# Editing a minibinder against a NosL family protein

Let's begin with a lysine. It projects from a helix of our target, a NosL family protein from Campylobacterota, and faces a 90-residue minibinder. The structures and changes in binding we'll discuss all come from computation, with nothing measured at the bench.

Here is the target: MYRIILGSLLLTAVLFASGSGQTVLAKKGEKIVKTLCESSKLPSSQESIEVLMQKIKDSKACPPLSKNKLKAVAYYLKEGSSESHISHIDVPKDAKCPVCGMFVSKYPKWTTMMEHDGKSYYFDGVKDMMKYYIFDGDFVYDRTHITQMKVSDYYTLEAIPAKEAFYVLDSDVFGPMGRELIPFKSLKSAKNFSADHNGRSIVRFDEITDSMLMKLDGLGQ

And here is the starting binder: MEEFLRKLKEFFQELLQVMKEEGGYTSEAQKKDDEFLEYARSQGVSNDDYFDVLEMFIVLVIGDLDMDLSEEFVEAQIDWLVEQMRQRLQ

The predicted pose of the binder on its target:
Amino acid sequence: MYRIILGSLLLTAVLFASGSGQTVLAKKGEKIVKTLCESSKLPSSQESIEVLMQKIKDSKACPPLSKNKLKAVAYYLKEGSSESHISHIDVPKDAKCPVCGMFVSKYPKWTTMMEHDGKSYYFDGVKDMMKYYIFDGDFVYDRTHITQMKVSDYYTLEAIPAKEAFYVLDSDVFGPMGRELIPFKSLKSAKNFSADHNGRSIVRFDEITDSMLMKLDGLGQ
Amino acid sequence: MEEFLRKLKEFFQELLQVMKEEGGYTSEAQKKDDEFLEYARSQGVSNDDYFDVLEMFIVLVIGDLDMDLSEEFVEAQIDWLVEQMRQRLQ
Repeated sequence: MYRIILGSLLLTAVLFASGSGQTVLAKKGEKIVKTLCESSKLPSSQESIEVLMQKIKDSKACPPLSKNKLKAVAYYLKEGSSESHISHIDVPKDAKCPVCGMFVSKYPKWTTMMEHDGKSYYFDGVKDMMKYYIFDGDFVYDRTHITQMKVSDYYTLEAIPAKEAFYVLDSDVFGPMGRELIPFKSLKSAKNFSADHNGRSIVRFDEITDSMLMKLDGLGQ
Repeated sequence: MEEFLRKLKEFFQELLQVMKEEGGYTSEAQKKDDEFLEYARSQGVSNDDYFDVLEMFIVLVIGDLDMDLSEEFVEAQIDWLVEQMRQRLQ
């Protein structure tokens, strides 16, 4: 007579795949609530996302929000921000920039990173990360395999998604490799920096060009 | 004050249109913003108040630029922003 040994699979409820998109939405929802909403008027998080979205709308705690933004706020109220403290880019002590060859840990203020093909790469500034991204003749890898890119907010050192940052050009602040793109989490921070440091242009990730990078190196002008 | 707030509403309407055409807060949007900032300064509006309400605008509209939102909905959003500035200026 054979006794069935119950293998406990109770632990695999971790469900890492189910949580990734929700964490991003909850972080977006936190930004919306902190910037736009009267948090004391917001409903409690007992309901389904759809019901909570309607309760948020009816509360009038926020301005008129699009459906996408109502969803983000609902995720924030239900899950909270799982990471409420500032996260920095963690740089291995011996990491070298694949563009300039310098030790990245020497310049923690300027750290950027990219992950592709299951491996992390670190850079000593936005300029070098963007060279690695744009110059596919010099840096050969499949750009469709990029899984993240992060920059460090100039004031706080917070790791922010590179595609969500505001970049100040033409300031009086130099990075380790000279002229730089200075990254900020918010437009407000970028505008304050521009006022303090003679910054004239704010650009987004998708506006950064190879000619901009060459100009930052003193080429092509 | 009422003249400034009326022009602020027009500014947000124009800035939103530029951002929709350009796909975000690009150099053309920044040019319009910088021009209005100079006017706002001439009216005694502090950088802090201007940048705070501008941040509210960005957070409110970013990610929605390609959506077909009604004119009434968008006007309600802009009216809310103008009211935030009014409250700051008293």

That lysine is the target's Lys191. Each candidate carries edits to the binder and is compared with the template, our best design so far.

## p.Phe51Asn/p.Leu54Ile

In the binder's third helix, Phe51 rests against target Lys191 and Asn192, and Leu54 against target Leu187. Replacing both is predicted to be harmless, but brings no gain, so the template stays. Asn51 hydrogen-bonds to Lys191, perhaps offsetting Ile54's looser fit and the loss of binder Asp34's salt bridge.

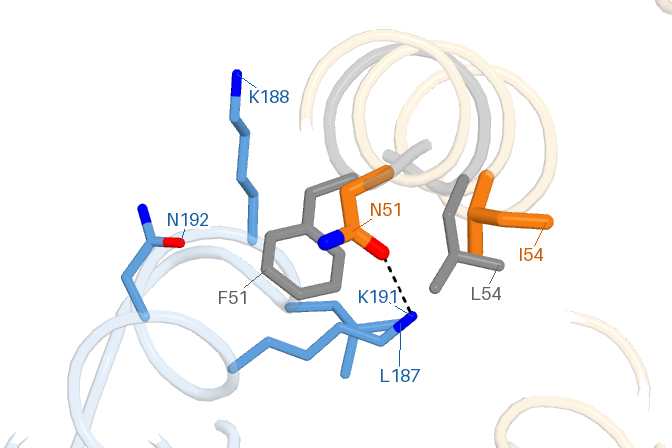
Here is p.Phe51Asn/p.Leu54Ile near target Leu187, Lys191 and Asn192, with old side chains gray, new ones orange and target residues blue. Throughout, dashed lines are the polar contacts of just the one model drawn; the text follows the consensus of the predictions, so the two can differ.

## p.Glu55Val/p.Phe73Ser

Glu55, also in helix three, forms a salt bridge with target Lys31 and hydrogen-bonds to the backbone of target Leu187 and Lys188. Phe73, in helix four, covers the target loop from Pro64 to Ser66. This candidate is a far poorer predicted binder. Val55 keeps only packing against Lys188, Ser73 has no stable partner, and the binder shifts. Either edit could be responsible.

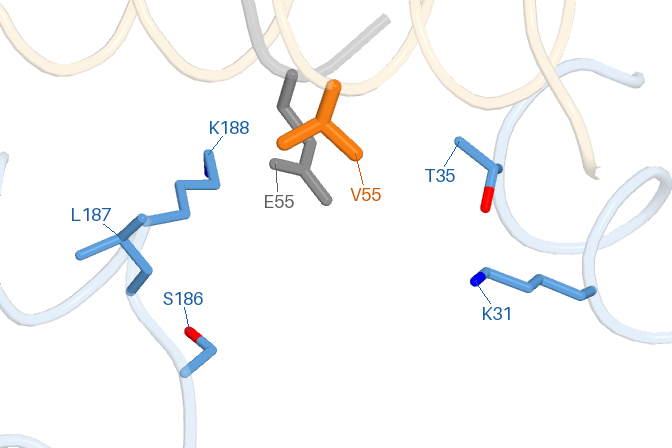
The p.Glu55Val edit is shown with target Lys31, Leu187 and Lys188.

## p.Asp34Asn/p.Asp48Glu

Asp34, in helix two, pairs with target Lys191, while Asp48, in helix three, has no lasting target contact. The predicted effect is positive, and both edits enter the template. Asn34 now hydrogen-bonds to Lys191, and Glu48 still finds no partner. The contacts don't explain the gain, and we can't credit either edit alone.

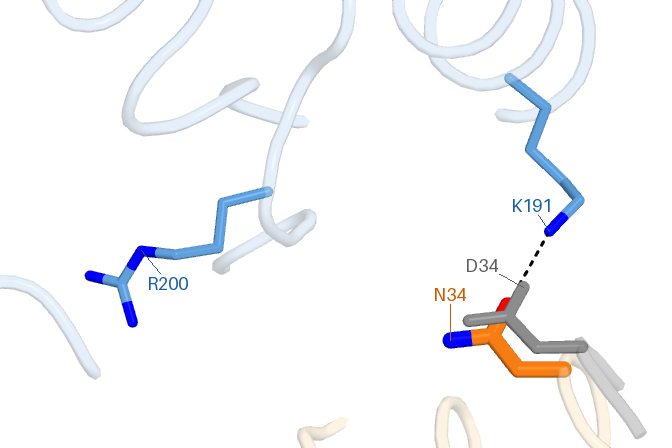
Target Lys191 and Arg200 appear beside p.Asp34Asn.

## p.Phe12Leu

Phe12 sits in helix one, without steady target contact. The candidate scores level with the template, which we keep. Leu12 also stays clear, and presumably remains hydrophobic enough for the fold.

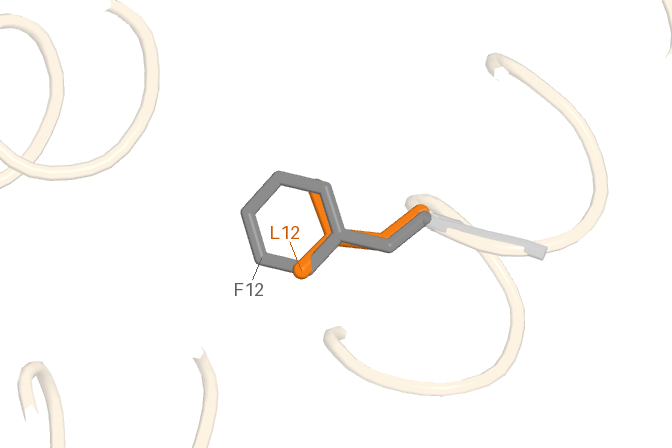
No target residue is close enough to draw around p.Phe12Leu.

## p.Gly63Lys

Gly63, in a binder loop, just brushes target Lys69. Lysine here is predicted to be very harmful. The complex has no reliable modelled arrangement, so we can only speculate: the loop may need glycine's flexibility, or the added charge may repel Lys69.

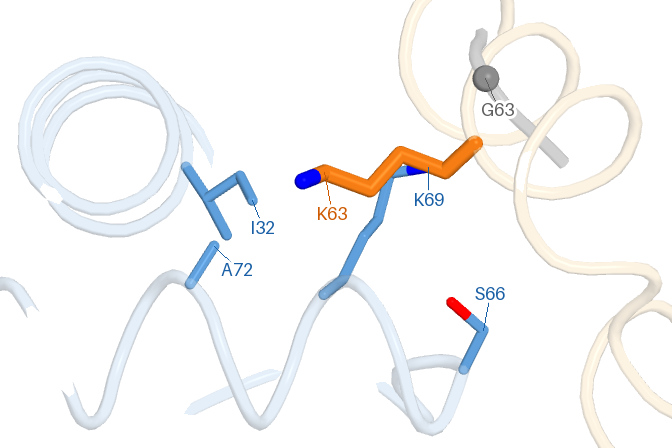
Laid onto the template's pose, p.Gly63Lys appears with target Ser66 and Lys69.

## p.Glu55Tyr

We return to Glu55, which reaches target Lys31, Leu187 and Lys188. With tyrosine, the candidate scores far below the template. The binder moves, placing the ring against target Thr35, Val173 and Phe174, and binder Gln30 loses target Ile202. Probably the ring is too bulky for the original spot.

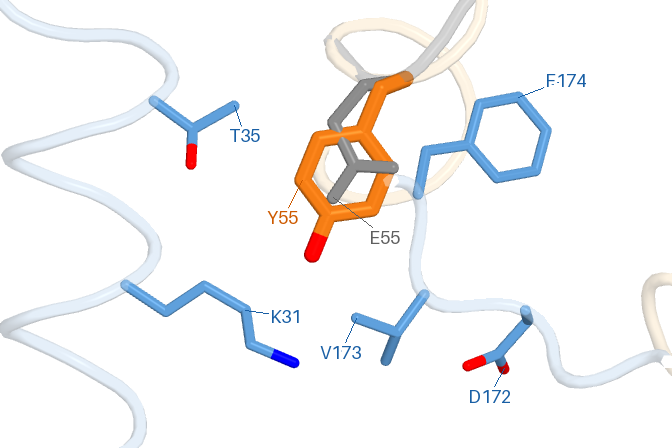
With the old binder laid onto the new pose, p.Glu55Tyr is shown near target Thr35, Val173 and Phe174.

## p.Gln13Glu

Gln13, in helix one, has no regular partner on the target. The predicted effect is neutral, and the template stands. Glu13 has no partner either, so its charge probably matters little.

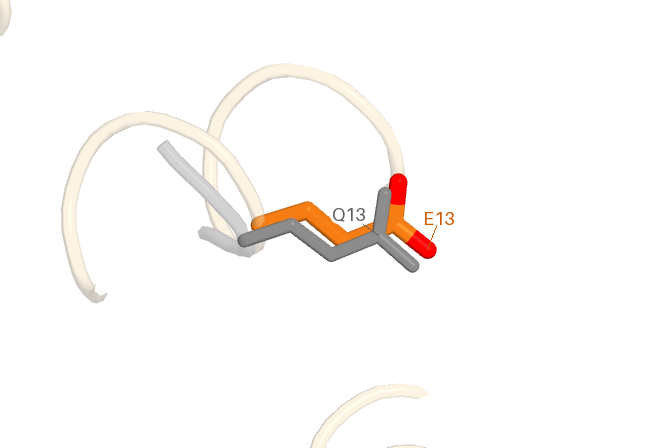
The view of p.Gln13Glu has no target residue within range.

## p.Tyr25Asn

Tyr25, in the loop before helix two, lies against target Phe166 and Leu187. Asparagine gives a poorer predicted binder. In a shifted pose, Asn25 meets target Leu10, and the binder's Asp33 loses its salt bridge to Lys191. A small polar group seems unable to replace the ring on that hydrophobic patch.

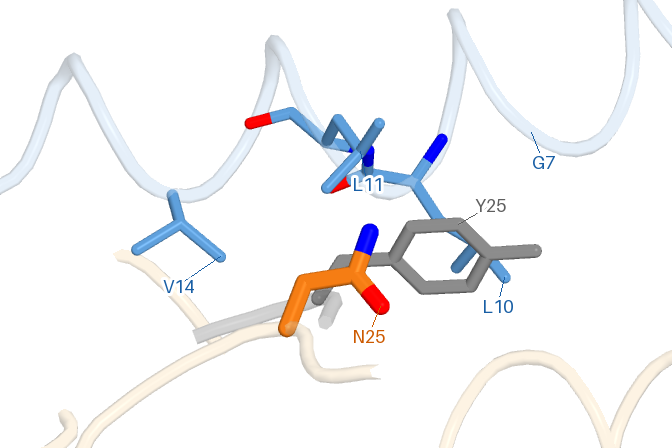
Target Leu10 and Leu11 accompany p.Tyr25Asn, with the old binder laid onto the new pose.

## p.Gln77Leu

From helix four, Gln77 touches target Pro64 and hydrogen-bonds to its backbone. The predicted effect is strongly negative. Leu77 only grazes the proline, and binder Leu60 loses its backbone hydrogen bond to target Lys69. Leucine's side chain cannot donate a hydrogen bond, which likely loosens the hold on this loop.

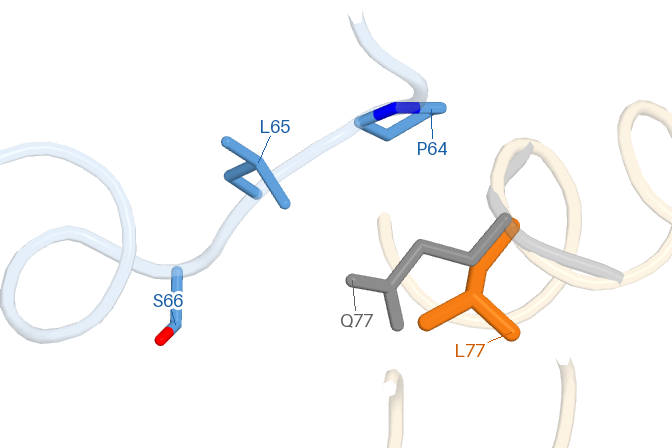
Here p.Gln77Leu faces target Pro64, Leu65 and Ser66.

## p.Ala76Thr

Next door, Ala76 makes only glancing contact with target Pro64. Threonine is predicted to be harmless, leaving the template unchanged. Its contact is equally faint, suggesting a peripheral position.

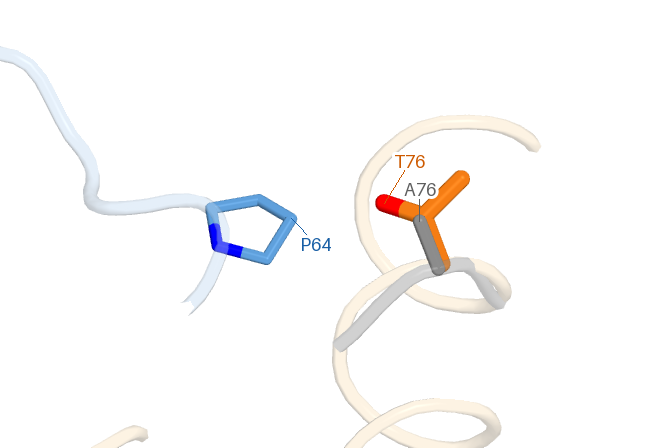
Target Pro64 is drawn beside p.Ala76Thr.

## p.Gln30Asp

Gln30, in helix two, leans on target Ile202 and hydrogen-bonds to its backbone. This candidate scores far above the template and replaces it. Asp30 keeps those contacts and adds a salt bridge to target Lys191. Meanwhile, binder Tyr25 and Ser27 gain hydrogen bonds to target Arg204 and Glu207, respectively. The short, acidic side chain plausibly draws this whole region into a closer fit.

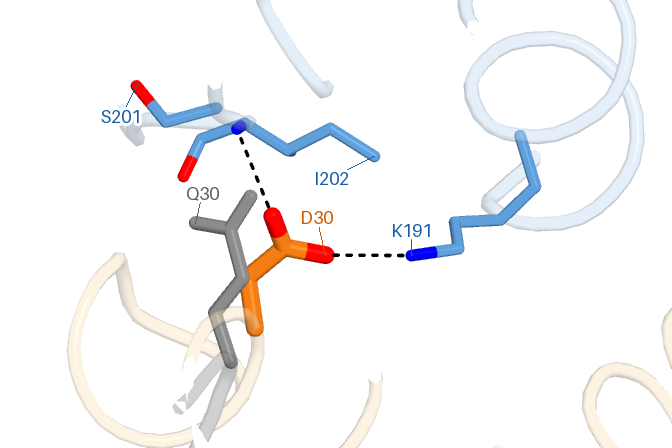
We see p.Gln30Asp with target Lys191, Ser201 and Ile202.

## p.Glu55Ala

In the new template, Glu55 still pairs with target Lys31 and bonds to the backbone at Leu187 and Lys188. Alanine makes an equally good predicted binder, and we retain glutamate. Ala55 merely nestles against Lys188, so those polar contacts look dispensable, at least here. That fits bulk being tyrosine's problem, and casts some suspicion on p.Phe73Ser in the earlier pair.

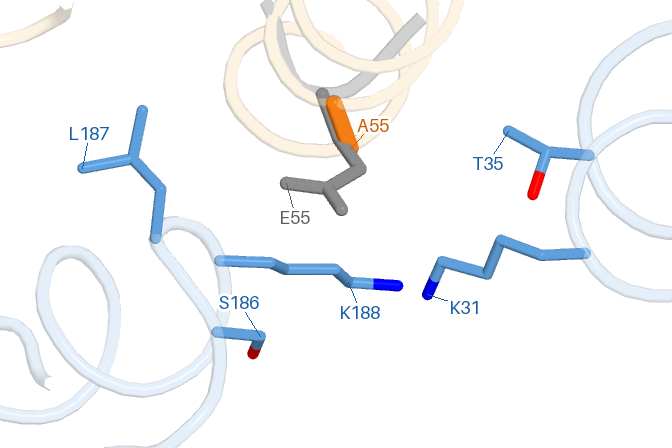
Target Lys31, Leu187 and Lys188 surround p.Glu55Ala.

## p.Asp30Lys

Asp30 links target Lys191 with the backbone of target Ile202. Reversing its charge is predicted to be severely harmful. The binder shifts, leaving Lys30 against target Asp170 and near the like charge of target Arg200. Repulsion is the likely cause: at this position, the predictions put acidic ahead of neutral, and basic behind both.

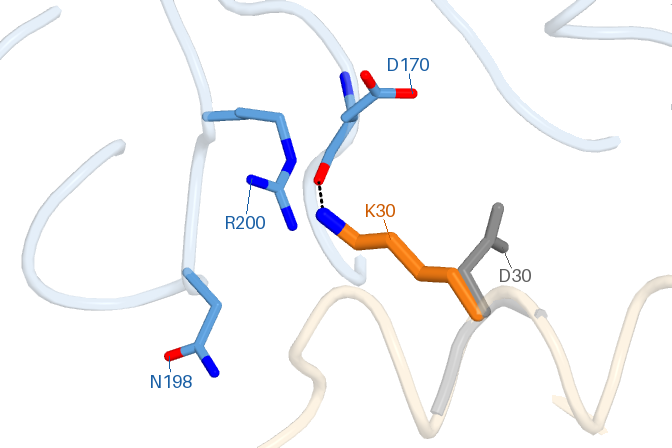
The old binder is laid onto the new pose to show p.Asp30Lys near target Asp170 and Arg200.

## p.Val59Tyr/p.Ile62Trp

Val59, in helix three, fits against target Lys31, Ile32, Thr35 and Leu36. In the following loop, Ile62's backbone hydrogen-bonds to target Lys69. The candidate scores below the template. Trp62 keeps that bond and reaches target Phe166 and Arg204, but Tyr59 loses Ile32, and binder Glu55 parts from Lys31. Crowding is plausible, though we can't say from which ring.

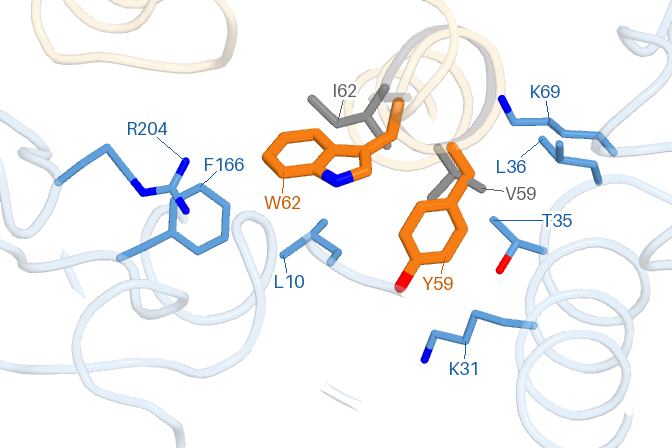
Target Lys31, Leu36, Lys69, Phe166 and Arg204 frame p.Val59Tyr/p.Ile62Trp.

## p.Asp33Glu/p.Glu55Arg

Asp33, in helix two, forms a salt bridge with target Lys191, as Glu55 does with target Lys31. Together, the edits have a large negative predicted effect. The pose changes, Glu33 loses steady contact, and Arg55 scarcely reaches target Thr35. A long, positive arginine may sit badly among lysines, but the lengthened Glu33 could contribute too.

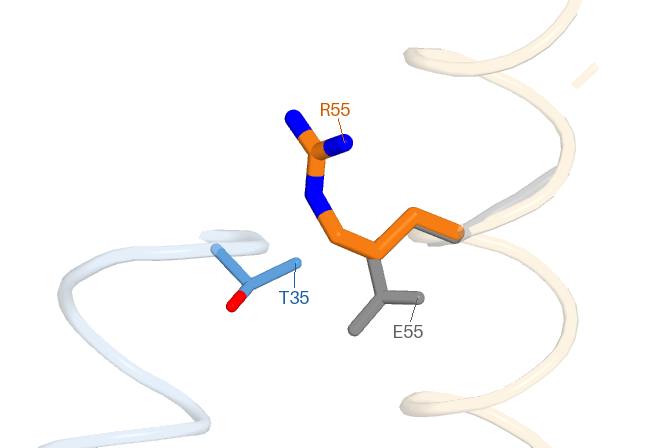
Target Thr35 appears near p.Glu55Arg, with the old binder laid onto the new pose.

## p.Phe73Val/p.Trp80Ile

In helix four, Phe73 covers target Pro64 and Leu65, and Trp80 covers target Leu36 and Pro63. The result is a much poorer predicted binder. Val73 falls out of contact, while Ile80 touches the prolines but gives up Leu36. Smaller side chains probably leave this surface poorly covered, although we can't separate their effects.

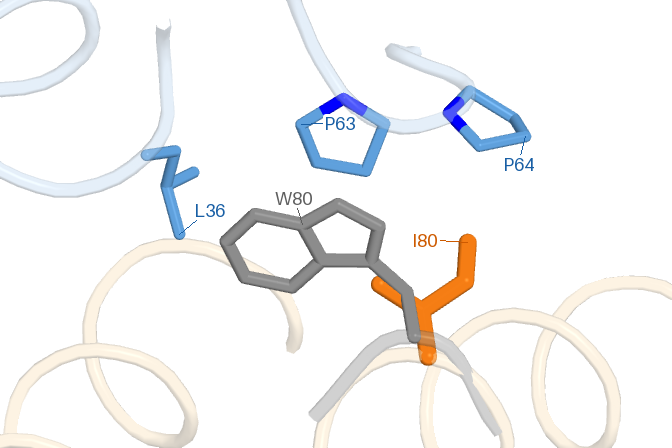
The p.Trp80Ile edit is drawn with target Leu36, Pro63 and Pro64.

## What the target asks for

Our best design carries p.Gln30Asp/p.Asp34Asn/p.Asp48Glu. It is a far better predicted binder than the start, with a confidently modelled interface.

Its sequence is: MEEFLRKLKEFFQELLQVMKEEGGYTSEADKKDNEFLEYARSQGVSNEDYFDVLEMFIVLVIGDLDMDLSEEFVEAQIDWLVEQMRQRLQ

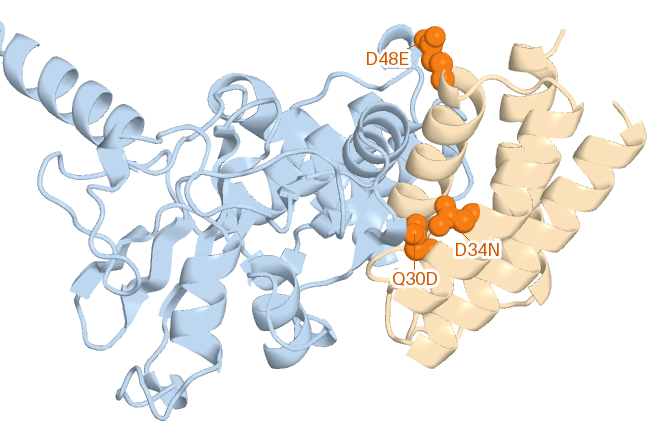
The whole complex shows the target in pale blue and the binder in pale orange, with side chains that differ from the start as orange spheres.

So what do the predictions favor? Around target Lys191, they favor aspartate at binder position 30, alongside Asp33 and Asn34. They favor the binder's Tyr25 on target Phe166 and Leu187, and its Gln77 as a hydrogen-bond donor to the backbone of target Pro64. Evidence from paired edits also supports keeping the binder's compact Val59 against target Ile32, and its aromatic Phe73 and Trp80 over the proline loop.

Binder position 55 accepts glutamate or alanine, while positions 12, 13 and 76 tolerate the modest changes tried. The predictions warn against large side chains at 55, and against lysine at 30 or in place of Gly63, where the target already presents lysines of its own.